A minibinder for a Bifidobacterium 4'-phosphopantetheinyl transferase domain

The binder covers a patch of helices and loops where aromatic and aliphatic side chains lie among charged ones. The target is a 4'-phosphopantetheinyl transferase domain-containing protein from Bifidobacterium, and the sequence may be a single domain of it. All structures and outcomes here come from comparing predicted complexes, and none is measured.

Target sequence: MRIGCDLMNMSRLDGITLDDSDPFIRRTFTIDEIAAADRADDVRRYYAKVFSIKESVYKTLRIDDTRRVVLEAQLGRSLSFRDIRVELVRDWPTASLADDLAAALGGVRSCEVSVSYDGDLVMSTAVVDFLG

Starting binder, 80 residues: MRRRRLNPEDIEALKDFVRRNSSSGSSAFLILRGFIDDAAESGDENAADDVYEYIADYYRRFEGDPVRARRALDLYERLR

The starting binder, which is the current lead at the outset, meets the target through its second and third helices. Each candidate is built on the current lead and compared with it.

The first candidate has aspartate in place of Ile31, methionine in place of Arg33 and tyrosine in place of Gly34. Ile31 rests against target Phe51 and Phe81, Arg33 bonds to target Glu72 and the Leu79 backbone, and Gly34 grazes target Arg27. It scores far below the current lead and yields no reliable complex. Burying a carboxylate among aromatic rings is a plausible cause, though the three effects cannot be separated.

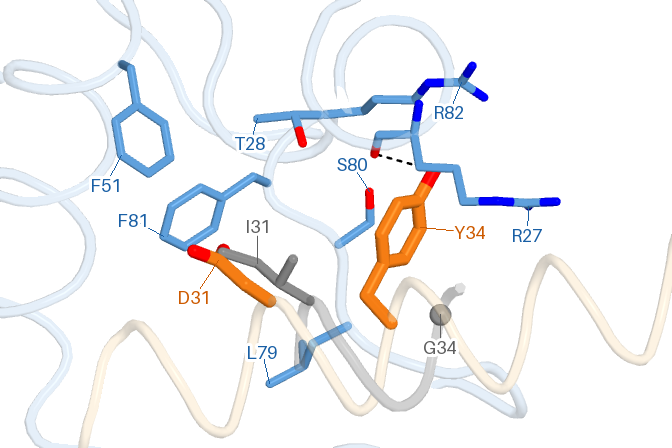
Aspartate at 31 and tyrosine at 34 near target Arg27, Phe51 and Phe81, with old side chains gray, new ones orange and target residues blue. These views use one predicted model apiece and draw its polar contacts as dashes; the text counts only contacts that most of the models share.

Next comes valine in place of Leu30, which lies against target Tyr58 and Leu79. Predicted binding is essentially unchanged, and the substitution is not kept. Valine loses Tyr58 but keeps Leu79 and picks up Ser80, suggesting that a shorter hydrophobic group is enough here.

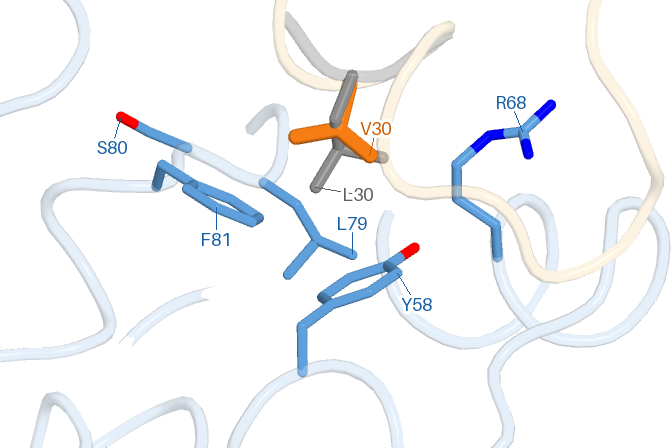
Valine in place of Leu30, with target Tyr58, Leu79 and Ser80.

Another candidate combines glutamate in place of Arg33, phenylalanine in place of Asp38 and tryptophan in place of Phe62. Arg33 and Asp38 form salt bridges with target Glu72 and Arg27 respectively, while Phe62 sits among target Arg12, Leu13, Ile16, Phe24 and Phe51. The calculation strongly disfavors it and cannot place the binder with confidence. Losing the salt bridges or crowding the pocket with a larger ring could each be responsible.

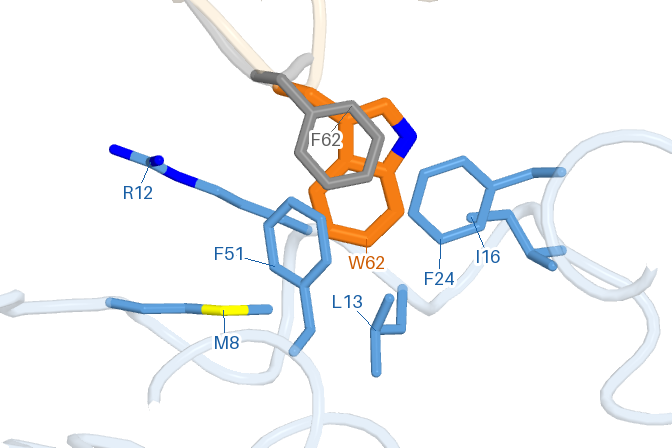
Tryptophan in place of Phe62, overlaid on the earlier pose, with target Leu13, Ile16, Phe24 and Phe51.

Alanine in place of Ile31 shortens the side chain that meets target Phe51 and Phe81. Predicted binding is greatly reduced, and no dependable pose emerges. As this is the only change, the interface appears to need the nonpolar bulk of isoleucine, which a methyl group cannot supply.

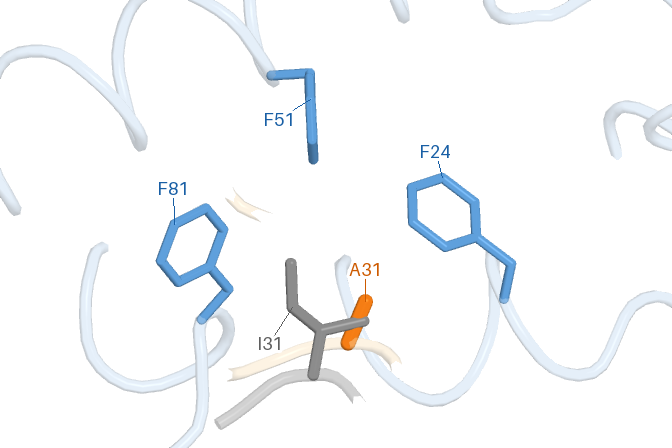
Alanine in place of Ile31, with target Phe24, Phe51 and Phe81.

With leucine in place of Phe29, the binder gives up a ring that leans on target Arg68. The candidate scores about level with the current lead and is set aside. Leucine touches target Asp65 instead, and Arg33 loses its hydrogen bond to the target's Leu79 backbone. Neither that bond nor the ring seems essential.

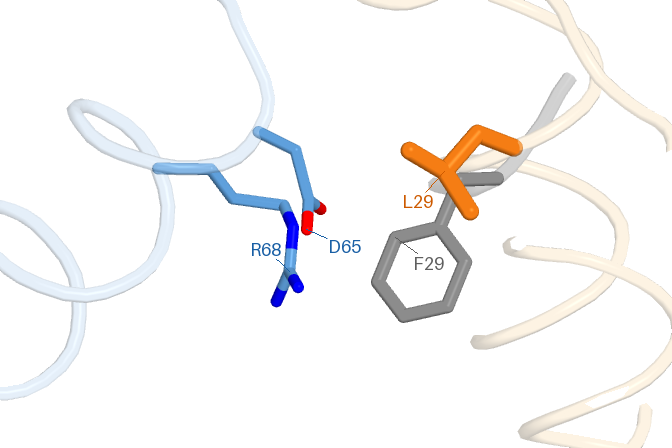
Leucine in place of Phe29, with target Asp65 and Arg68.

The next candidate carries phenylalanine in place of Leu30, histidine in place of Arg33 and glycine in place of Arg61. Leu30 contacts target Tyr58 and Leu79, Arg33 pairs with target Glu72, and Arg61 only brushes target Arg12 and Gly15. It scores far lower, with its placement uncertain. Crowding at 30, a lost charge at 33 and a helix loosened by glycine are all possible explanations.

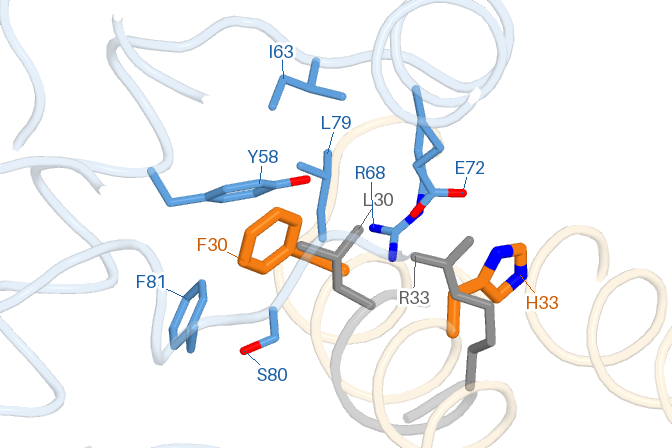
Phenylalanine at 30 and histidine at 33, with target Tyr58, Arg68, Glu72 and Leu79.

Glutamate in place of Gly25 is then combined with aspartate in place of Ile31 and leucine in place of Phe62. Gly25 skims target Tyr58, Ile63 and Asp64, while Ile31 and Phe62 both meet target Phe51. The set is expected to reduce affinity sharply, and no trustworthy complex forms. Disturbing both hydrophobic contacts probably matters, but leucine at 62 cannot be judged separately.

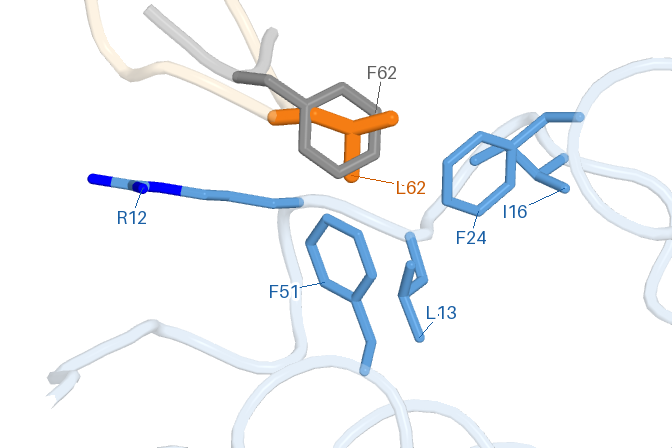
Leucine in place of Phe62, with target Leu13, Ile16, Phe24 and Phe51.

Histidine in place of Tyr54 changes a third-helix ring that lies on target Phe24. Predicted binding is improved, and this candidate becomes the current lead. His54 contacts target Pro23, and Phe62 loses its backbone hydrogen bond to target Arg12. On the second helix, the Gly34 backbone now bonds to target Arg27, Asp38 pairs with target Arg26, and Glu41 pairs with Arg27. The smaller ring may let the binder settle nearer these arginines.

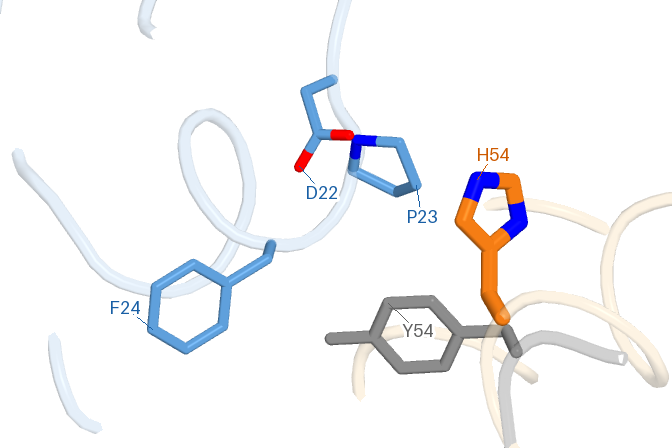
Histidine in place of Tyr54, with target Asp22, Pro23 and Phe24.

Phenylalanine in place of Tyr52 removes a hydroxyl from a residue with no lasting target contact. The modelled interaction is about as strong as before, so Tyr52 stays. The new ring also stays clear of the target. Arg61 shifts from the target's Asp14 backbone to Arg12, and Phe62 regains its backbone bond, with no evident net effect.

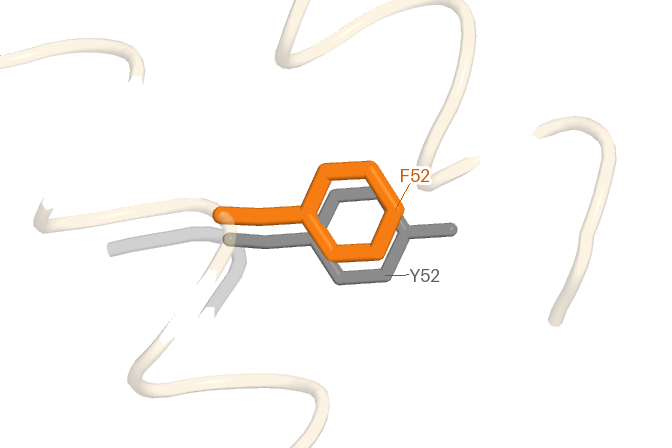
Phenylalanine in place of Tyr52, with no target residue near enough to draw.

Serine in place of Gly34 adds a side chain where the backbone hydrogen-bonds to target Arg27. The calculation favors it, and it joins His54 in the current lead. Serine nestles against Arg27, while Asp38 gains contact with target Pro23 and Arg61 with target Arg12. It probably fills a small gap, and may also steady the helix, since glycine is unusually flexible.

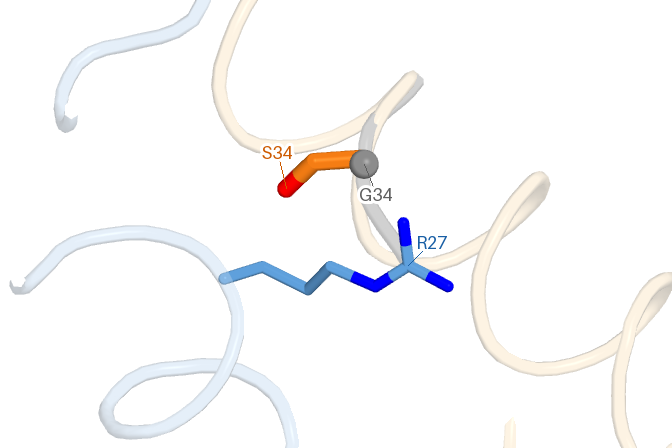
Serine in place of Gly34, with target Arg27.

Glutamine in place of Ser24 lengthens a loop residue that hydrogen-bonds to the backbone of target Asp65. Predicted binding is much the same, and serine is retained. Glutamine keeps that bond and adds further hydrogen bonding and contact with Asp65, while Asp38 leaves target Pro23. Extra polar contacts at the rim may merely replace bonds to water.

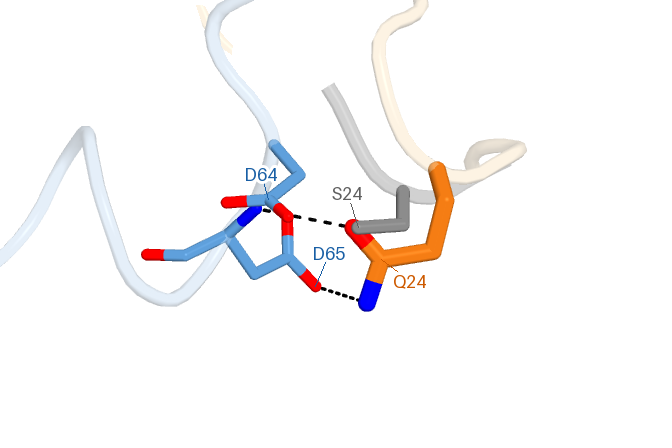
Glutamine in place of Ser24, with target Asp64 and Asp65.

Lysine in place of Phe62 puts a charge where the ring meets target Arg12, Leu13, Ile16, Phe24 and Phe51. The modelled interaction gets much weaker. Lysine forms a salt bridge with target Glu55, but it sits near the like charge of Arg12 and loses the hydrophobic partners. An ion pair apparently cannot make up for leaving this pocket unfilled.

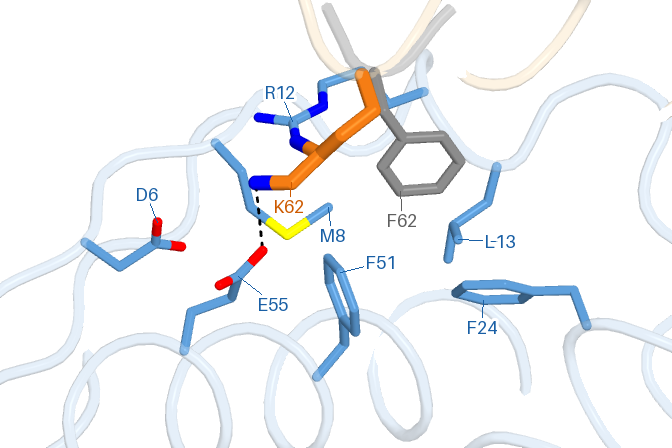
Lysine in place of Phe62, with target Arg12, Phe24, Phe51 and Glu55.

A further candidate has tryptophan in place of Phe29, leucine in place of Ile31 and arginine in place of Phe62. Phe29 touches target Arg68, Ile31 now reaches target Phe24 as well as Phe51 and Phe81, and Phe62 fills its pocket. It is heavily disfavored by the calculation, with no settled pose. Arginine may fail as lysine does, which leaves the other two substitutions unresolved.

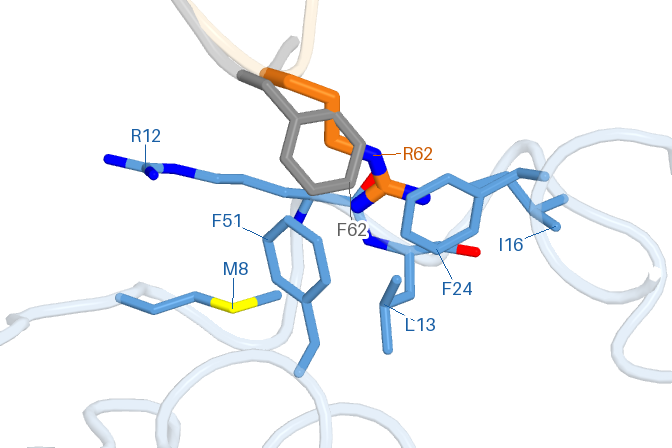
Arginine in place of Phe62, overlaid on the earlier pose, with target Arg12, Leu13, Phe24 and Phe51.

Aspartate in place of Ile31 appears again, with glycine in place of Ser34 and arginine in place of His54. The old residues contact the target's phenylalanine cluster, Arg27 and Pro23, respectively. Predicted binding is greatly reduced, and the complex is poorly defined. The candidate undoes both earlier gains, although charge at 31 might suffice to explain the loss.

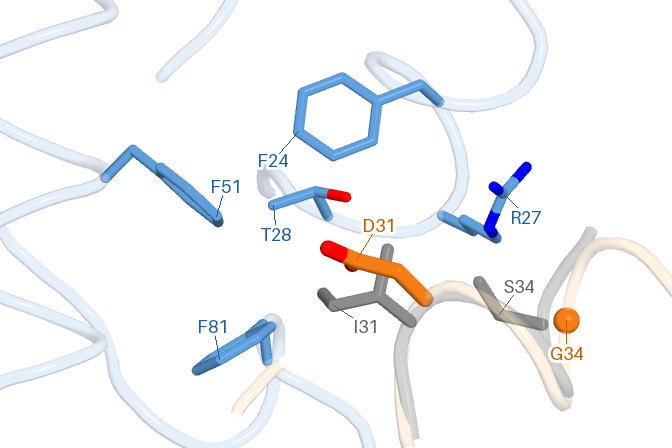
Aspartate at 31 and glycine at 34, with target Phe24, Arg27, Phe51 and Phe81.

Glutamine in place of Ile31 offers a neutral polar group to target Phe24, Phe51 and Phe81. This candidate scores far below the current lead. Glutamine hydrogen-bonds to target Thr28 and loses the rings, while the binder's Phe35 moves from target Pro23 and Phe24 to Arg27. Together with the alanine result, this suggests that the position needs both bulk and nonpolar character.

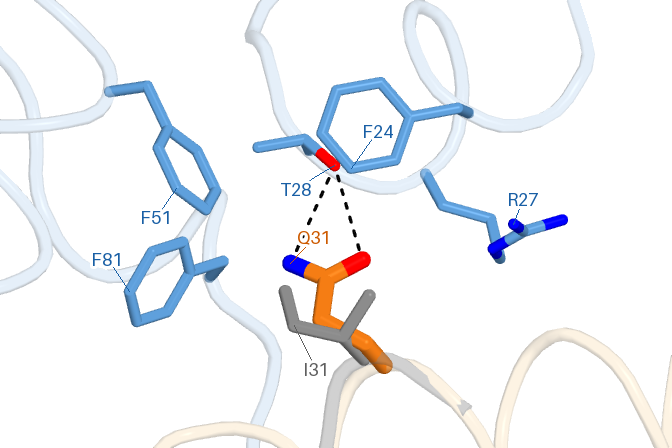
Glutamine in place of Ile31, with target Phe24, Thr28, Phe51 and Phe81.

The next set is leucine in place of Phe29, methionine in place of Leu30 and leucine in place of Arg33. Phe29 meets target Arg68, Leu30 meets target Tyr58 and Leu79, and Arg33 pairs with target Glu72 despite lying near Arg68. The modelled interaction gets far weaker. Methionine extends to target Ser80 and Phe81, and Leu33 touches Arg68, but the Glu72 salt bridge is gone. Asp37 pairs with Arg68 while approaching the like charge of Glu72, and Ser24, Ser27 and Ser34 each lose a contact. Leucine at 29 is tolerated alone in an earlier candidate, so suspicion falls on the other two or on the combination.

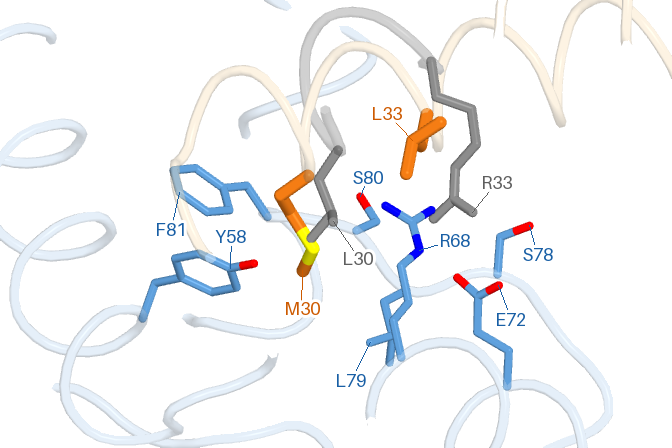
Methionine at 30 and leucine at 33, with target Tyr58, Arg68, Glu72 and Leu79.

Threonine in place of Ser22 comes with valine in place of Leu30 and glutamate in place of Asp37. Ser22 has no regular target contact, Leu30 lies on target Tyr58 and Leu79, and Asp37 only just reaches target Arg27. The set is expected to enhance affinity and becomes the current lead. Glu37 forms a salt bridge with Arg27 and a hydrogen bond to target Ser78, Val30 touches Tyr58, Leu79 and Ser80, and Thr22 stays off the interface. The binder's own Tyr58 also gains contact with target Phe24. Glutamate's longer reach is a plausible source of the gain, since valine alone makes little difference earlier, but no candidate isolates it.

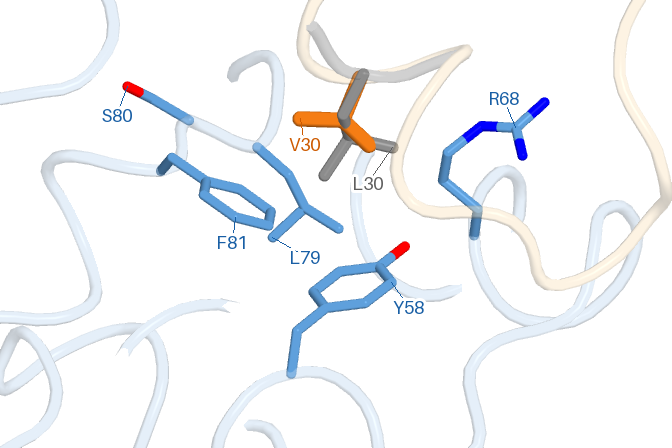
Valine in place of Leu30, with target Tyr58, Leu79, Ser80 and Phe81.

This candidate is the best overall. It carries Thr22, Val30, Ser34, Glu37 and His54, scores far above the starting binder, and has a confidently predicted interface.

Final binder: MRRRRLNPEDIEALKDFVRRNTSSGSSAFVILRSFIEDAAESGDENAADDVYEHIADYYRRFEGDPVRARRALDLYERLR

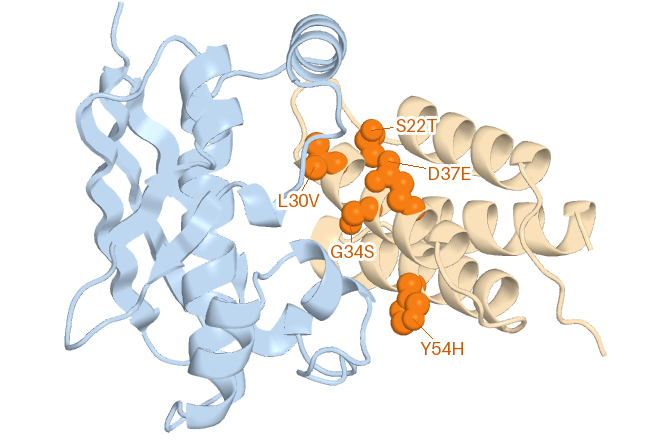
The whole final complex, with the target pale blue, the binder pale orange and side chains that differ from the start as orange spheres.

The predictions favor two hydrophobic anchors on the binder: isoleucine at 31 against target Phe24, Phe51 and Phe81, and phenylalanine at 62 in the pocket lined by Leu13, Ile16, Phe24 and Phe51. Around them, they favor histidine at 54 beside target Pro23, serine at 34 against target Arg27, and acidic side chains at 37, 38 and 41 facing Arg27, with Asp38 also reaching Arg26. Binder Ser27 bonds to target Glu55 but is never varied. Arg33 is worth keeping opposite target Glu72, although it is only ever replaced alongside other residues.

There is more latitude at position 30, which accepts leucine or valine, and in the substitutions tried singly at 24, 29 and 52. The calculations argue most clearly against a small or polar residue at 31 and a positive charge at 62, even where the replacement gains a hydrogen bond or salt bridge.